User: My target is a response regulator from Verrucomicrobium, possibly just one domain of it, and my binder is a 65-residue minibinder.

Target sequence: MPVTSFPPLDQHVVSIAVVDDHSIICAVFRSIAEDTPGLTFAWSAPDVRQGAAALQRELPDLLVVDVNLPDGSGYELARQALQEHRSLKVLVVSTNEGRVYSEQAHKAGARGFVNKNTSPDELLHAINTIRSGGTYFNPALKEPGLA

Starting binder: MSEEEREEEELERRIARLAREYFFAYVRKYREQGRRPSDEDFREVEEEILRILEKYIEEEKRRRR

Predicted starting complex, target first:
């Protein structure tokens, strides 16, 4: 039995798609996916309508969604996509800061939230955490019992 | 895959990598200044990066036969 007959768990390929009207953000995620072992880039879309259509044609493992889209809310797109596709994971990105935005992403069913003003290391860490089955919210969600 | 398709895919990868490099360089500049970029700041950064990428694309296409 050859040593390489079992794929290592960390070699599962995770496809990423992006919905953001800023083409630079879409390019950033494409570059990260193409340069990170175990990731691949599926598609990008500039708005809710095209993102929803793309999801029907090709379901990614991870959907990155901007909060403010020209034709609607990224939170609502995420909520509807997760309702229809149980296996989908969502990372929300935004220029907005504050725990309320992380909490809104969590309420929509997202596995994570990061600000666009983040480092490449943090962004990759968030992606890796979510692909491993965890969650990543920055700012962190409010813990129960903290008053 | 044709050579033309391979060249187009390679160009797209280079464009995406350049976009990533410029984007994080700008974000780091704001973070080092202790500033939080507004939506307008992000739009200005995006516009500048797109201008840079457009020049790069024009130069690469000029090199083609």
């Amino acid at each position: 039995m050859p040593v390489t007959s079992f794929p290592p768990l960390d070699q599962h390929v995770v496809s990423i798609a992006v919905v953001d009207d800023h083409s630079i953000i879409c390019a950033v995620f494409r570059s990260i996916a193409e340069d990170t072992p175990g990731l691949t880039f599926a598609w990008s879309a500039p708005d809710v309508r095209q993102g929803a259509a793309a999801l029907q044609r090709e379901l990614p493992d991870l959907l990155v969604v901007d909060v403010n889209l020209p034709d609607g809310s990224g939170y609502e797109l995420a909520r509807q996509a997760l309702q229809e596709h149980r296996s989908l994971k969502v990372l929300v990105v935004s220029t907005n800061e504050g725990r309320v935005y992380s909490e809104q992403a969590h309420k929509a069913g997202a596995r994570g939230f990061v600000n666009k003003n983040t480092s490449p290391d943090e962004l990759l860490h968030a992606i890796n955490t979510i692909r491993s089955g965890g969650t990543y919210f920055n700012p962190a969600l409010k813990e129960p019992g903290l008053a | 895959m044709s050579e033309e398709e391979r060249e187009e895919e390679e160009l797209e990868r280079r464009i995406a990598r350049l976009a990533r490099e410029y984007f994080f360089a700008y974000v780091r500049k704001y973070r080092e200044q202790g500033r939080r970029p507004s939506d307008e700041d992000f739009r200005e950064v995006e516009e500048e990066i797109l201008r840079i990428l457009e020049k790069y694309i024009e130069e690469e296409k000029r090199r083609r036969r």

Where do they meet?

Expert: The binder's two helices and connecting loop cover a target helix running from Ser23 to Asp35, along with nearby loops bearing His22, Thr95, Glu97 and Lys116 to Ser119. All structures and changes in binding described here are predictions, not measurements.

User: Ala16, in the binder's first helix, sits against target Ala27, Arg30 and Ser31. What does A16M do?

Expert: It is predicted to boost binding, so this mutant becomes the parent sequence. Methionine meets the same residues, and its longer side chain probably covers that surface more fully.

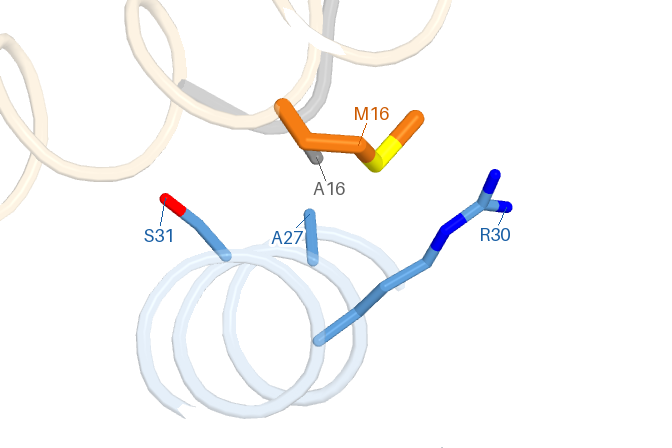
A16M beside target Ala27, Arg30 and Ser31, with the old side chain in gray, the new in orange and target residues in blue. Throughout, dashed lines are the polar contacts of just the one model drawn; the text goes by what most predictions agree on, which may be fewer bonds.

User: Arg36, in the binder's loop, forms a salt bridge with target Glu97. How about R36M?

Expert: The ranking hardly moves, and the parent sequence stays. Methionine rests against target Thr95, Glu97, Asn115 and Asn117, which may offset the lost salt bridge.

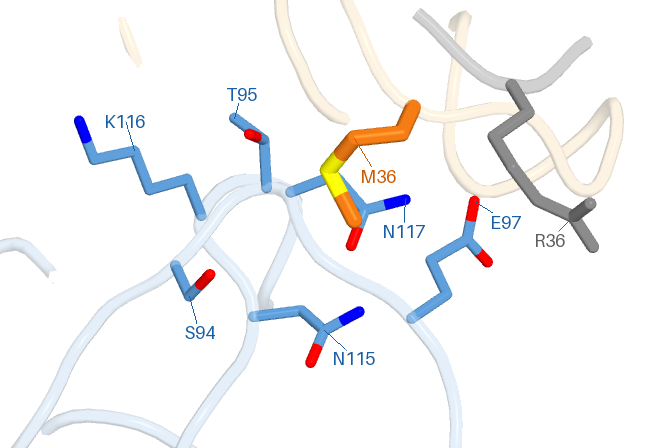
R36M near target Thr95, Glu97, Asn115 and Asn117.

User: What if R36L removes that bridge, together with F42L? Phe42, in the binder's second helix, touches target His22, Ile25 and Lys116.

Expert: This mutant ranks higher, and both changes carry forward. Leu36 lies along target Thr95 to Glu97, Asn115 and Asn117, while Leu42 retains His22 and Lys116. The leucines may fit these loops more comfortably, though their contributions cannot be separated.

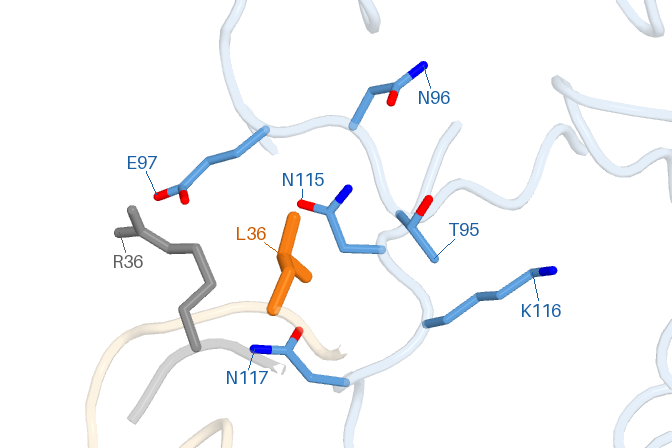
R36L among target Thr95, Asn96, Glu97, Asn115 and Asn117.

User: Consider A19P, R20L and I49L. Binder Ala19 grazes target Ile24 and Ala27, and Ile49 touches Ile24. Binder Arg20 contacts target Val28, hydrogen-bonds to Ser31 and pairs with Asp35.

Expert: The result is a large predicted loss, so none is kept. The binder cannot be placed reliably, leaving no contacts to interpret. Proline may disrupt the first helix, and leucine cannot replace arginine's polar bonds, but no single change can be blamed.

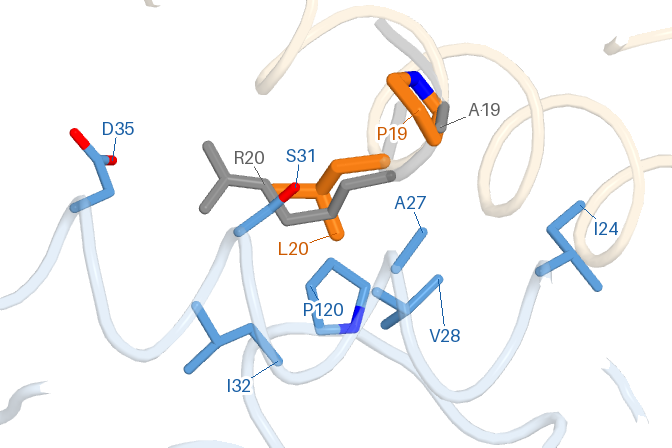
R20L and A19P near target Ile24, Ala27, Val28, Ser31 and Asp35.

User: And L36F with E46F? Binder Leu36 lies against the target loops, while Glu46, in the second helix, hydrogen-bonds to target Ser23 and the backbone of Ser23 and Ile24.

Expert: That mutant ranks far lower and is dropped. Phe36 touches only target Asn117, and Phe46 meets Ser23 and Ile24 without hydrogen bonds. Backbone NH groups at the start of a helix need acceptors, which phenylalanine lacks, so position 46 is a plausible cause.

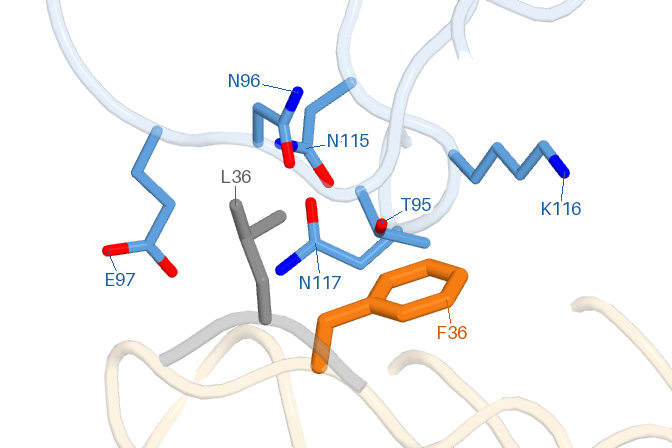
L36F beside target Thr95, Glu97 and Asn117.

User: Binder Glu12 forms a salt bridge with target Arg30, and Met16 covers Ala27, Arg30 and Ser31. What happens with E12Q and M16L?

Expert: The pair is superior by the score and enters the parent sequence. Gln12 has no lasting target contact, while Leu16 keeps methionine's partners. The salt bridge seems dispensable, and leucine may offer similar coverage with less flexibility, although neither change is isolated.

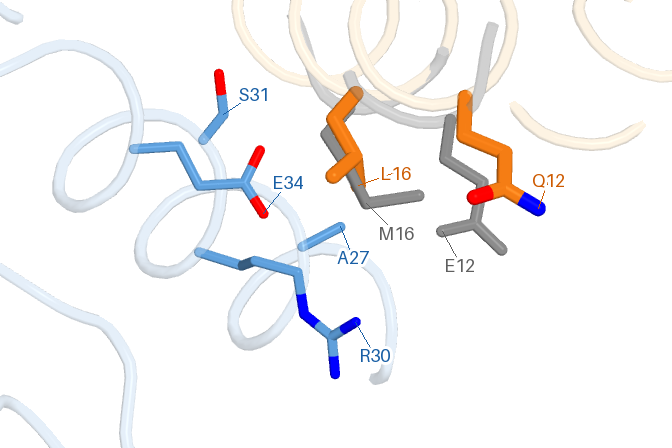
M16L and E12Q facing target Ala27, Arg30, Ser31 and Glu34.

User: How do F23Y, P37M and E46N fare? Binder Phe23 lies on target Ile24, Ile25 and Val28, Pro37 touches Asn117, and Glu46 bonds to the start of the target helix.

Expert: Together they give a predicted gain, and all are kept. Tyr23 preserves the hydrophobic contacts and adds a hydrogen bond to the backbone of target Lys116. Met37 bonds to target Asn117 through its own backbone, which, unlike proline's, has an NH. Asn46 still bonds to the backbone of target Ser23 and Ile24. The added bonds may explain the gain, but the credit belongs to the set.

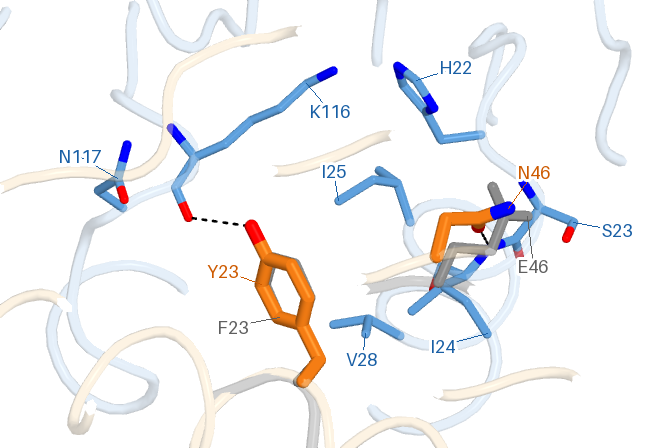
F23Y and E46N near target Ser23, Ile24, Ile25, Val28 and Lys116.

User: Asp39, in the binder's second helix, only brushes target His22 and Thr95. What about D39E?

Expert: Predicted binding is essentially unchanged, so Asp39 stays. Glutamate reaches far enough to hydrogen-bond with both residues, but it also approaches target Asp21 and Asp66. Repulsion may cancel the benefit.

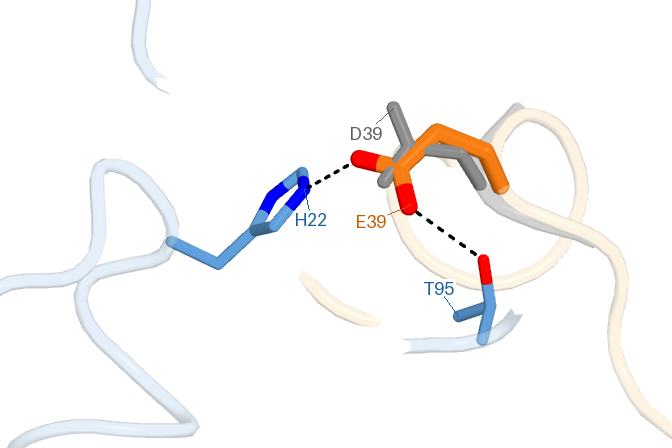
D39E beside target His22 and Thr95.

User: Binder Arg20 now rests on target Ser31 and Ile32 and pairs with Asp35. What does R20D do?

Expert: It is predicted to diminish binding and is set aside. Asp20 touches only Ser31, and the bridge from binder Arg13 to target Asp35 disappears too. A short, negative side chain presumably suits neither the reach to Ile32 nor the acidic end of this helix.

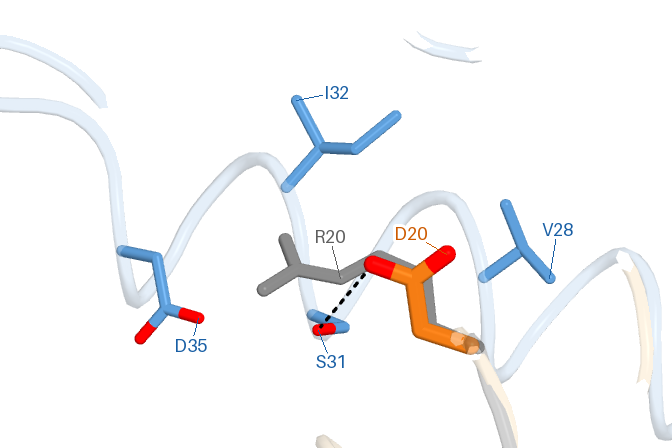
R20D facing target Val28, Ser31, Ile32 and Asp35.

User: Take F24Y, R31F and D39N. Binder Phe24 contacts target Val28, Ser119 and Pro120, Arg31 bonds to the backbone of Asn117, and Asp39 skims His22 and Thr95.

Expert: The mutant ranks about level with the parent sequence, which remains. Tyr24 keeps target Val28 and Pro120, Phe31 gives up its hydrogen bond to lie on Glu143 and Pro144, and Asn39 makes a backbone hydrogen bond with Thr95. These exchanges may balance out.

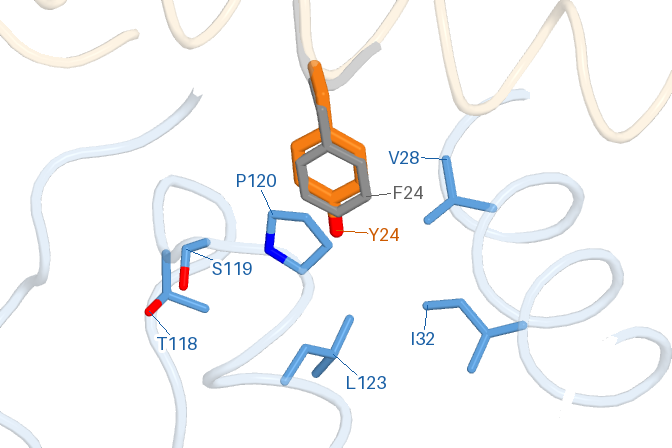
F24Y near target Val28, Ser119 and Pro120.

User: What about M37Q with L42E? Binder Met37 uses its backbone to bond with target Asn117, and Leu42 touches His22, Ile25 and Lys116.

Expert: This pair is inferior by the score and is not kept. Gln37 preserves the backbone bond. Glu42 gains a salt bridge with target Lys116, but loses Ile25 and sits close to the negative Asp20. Putting charge in that partly hydrophobic spot probably costs more than the bridge returns.

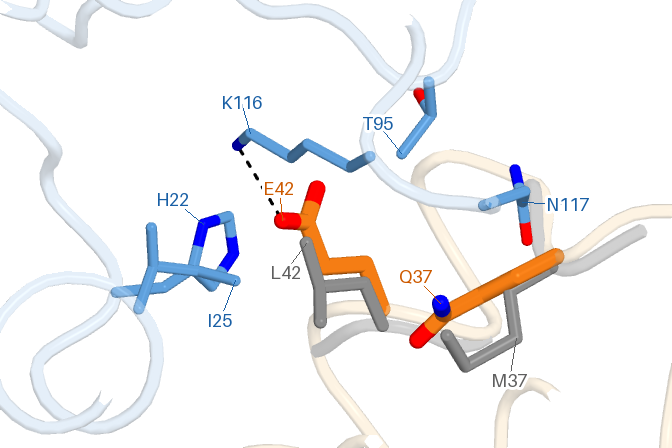
L42E and M37Q near target His22, Ile25, Lys116 and Asn117.

User: Suppose those binder positions get M37E and L42V, along with I49W, where isoleucine touches target Ile24.

Expert: The ranking falls sharply, so the parent sequence stands. Glu37 loses the bond to target Asn117 and approaches the like-charged Glu97. Val42 no longer reaches target Lys116, and Trp49 still meets only Ile24. Repulsion, a shorter side chain and awkward bulk could each contribute.

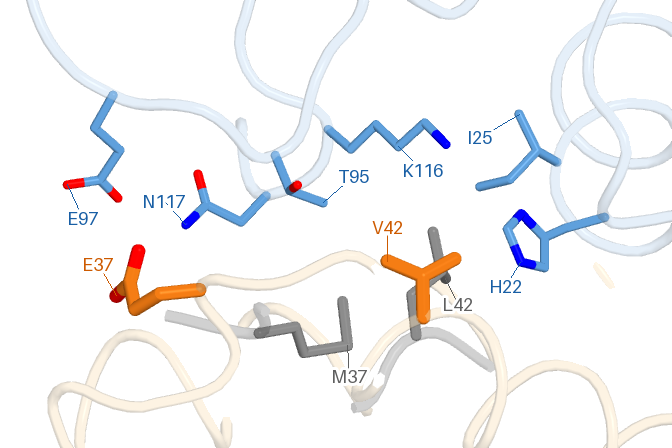
L42V and M37E near target His22, Ile25, Glu97, Lys116 and Asn117.

User: Binder Arg17 forms a salt bridge with target Asp35, and Leu36 now contacts Glu97 and Asn117. How do R17E and L36F compare?

Expert: There is no clear predicted gain or loss, and neither is adopted. Glu17 puts negative charge near target Asp35, while Phe36 keeps Asn117 and reaches Leu141, Glu143 and Pro144. That new packing may offset the repulsion, or both positions may be tolerant. This also strengthens the suspicion that E46F drove the earlier loss involving L36F.

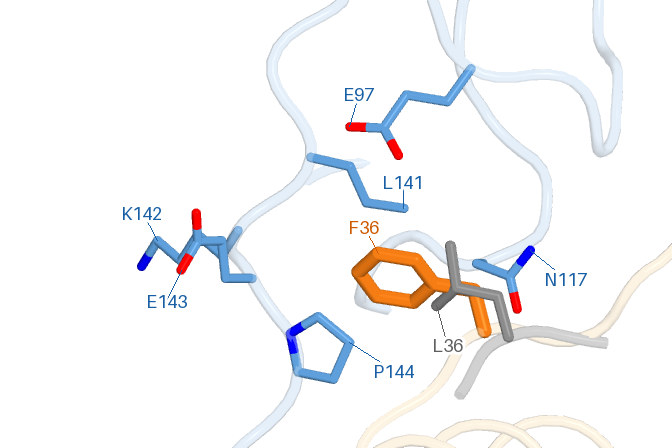
L36F near target Asn117, Leu141, Glu143 and Pro144.

User: And A19N with L36K? Binder Ala19 lightly touches target Ile24, Ala27 and Val28, and Leu36 rests on Glu97 and Asn117.

Expert: By the score it is roughly a tie, leaving the parent sequence in place. Asn19 hydrogen-bonds to the backbone of target Ile24, and Lys36 restores a salt bridge to Glu97. These bonds may merely replace ones the polar groups would make with water.

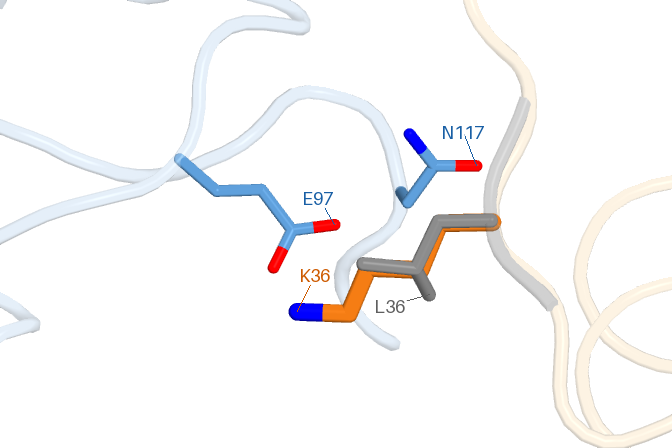
L36K beside target Glu97 and Asn117.

User: Binder Arg13 bonds to the backbone of target Glu34 and pairs with Asp35. Tyr23 covers target Ile24, Ile25 and Val28 and bonds to the Lys116 backbone. What do R13H and Y23F do?

Expert: Predicted binding stays about the same, and the parent sequence is retained. His13 hydrogen-bonds to target Asp35, while Phe23 keeps the hydrophobic contacts without the Lys116 bond. The hydroxyl therefore looks optional, weakening the case that it drove the earlier gain.

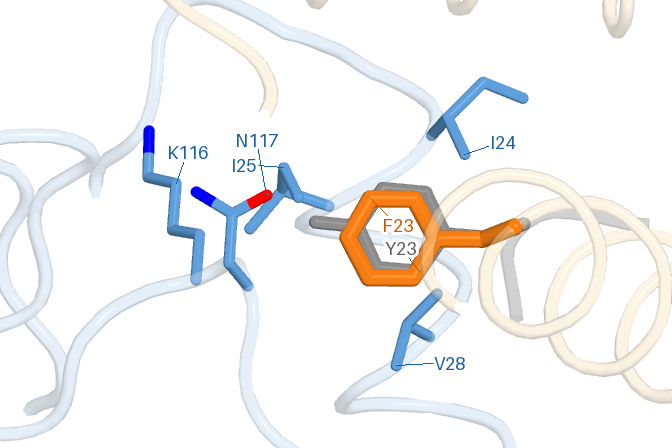
Y23F near target Ile24, Ile25, Val28 and Lys116.

User: What about R13I, replacing the binder arginine that bonds to target Glu34 and Asp35?

Expert: It ranks much like the parent sequence and is not carried forward. Ile13 makes only faint contact with Glu34. The lost bonds seem to add little, perhaps because binder Arg17 and Arg20 also pair with Asp35.

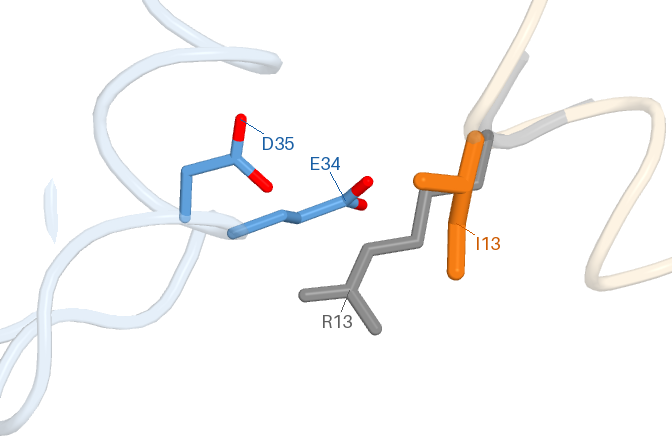
R13I beside target Glu34 and Asp35.

User: Which design is best overall?

Expert: The one combining E12Q, A16L, F23Y, R36L, P37M, F42L and E46N. It ranks far higher than the start, and its interface is predicted with confidence.

Final binder: MSEEEREEEELQRRILRLAREYYFAYVRKYREQGRLMSDEDLREVNEEILRILEKYIEEEKRRRR

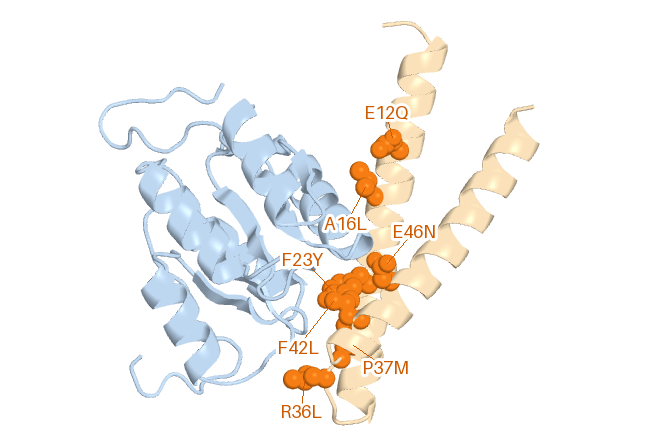
The final complex, with the target in pale blue, the binder in pale orange and side chains that differ from the start as orange spheres.

User: So what does this target want from a binder?

Expert: Along the target helix, the predictions favor leucine or methionine at binder position 16, aromatic rings at 23 and 24 over the patch around target Val28, and arginine at 20 reaching target Asp35. They also favor a hydrogen-bond acceptor such as asparagine at 46, facing the backbone of target Ser23 and Ile24, and leucine at 42 against His22, Ile25 and Lys116. The evidence is most direct for 16 and 20, which were changed alone.

Binder positions 13, 36 and 39 appear tolerant, and extra hydrogen bonds or salt bridges do not reliably improve predicted binding. The predictions argue against aspartate at 20 and, less certainly because other changes came along, against glutamate at 37 or 42, valine at 42, bulky rings at 46 or 49, and proline within the first helix.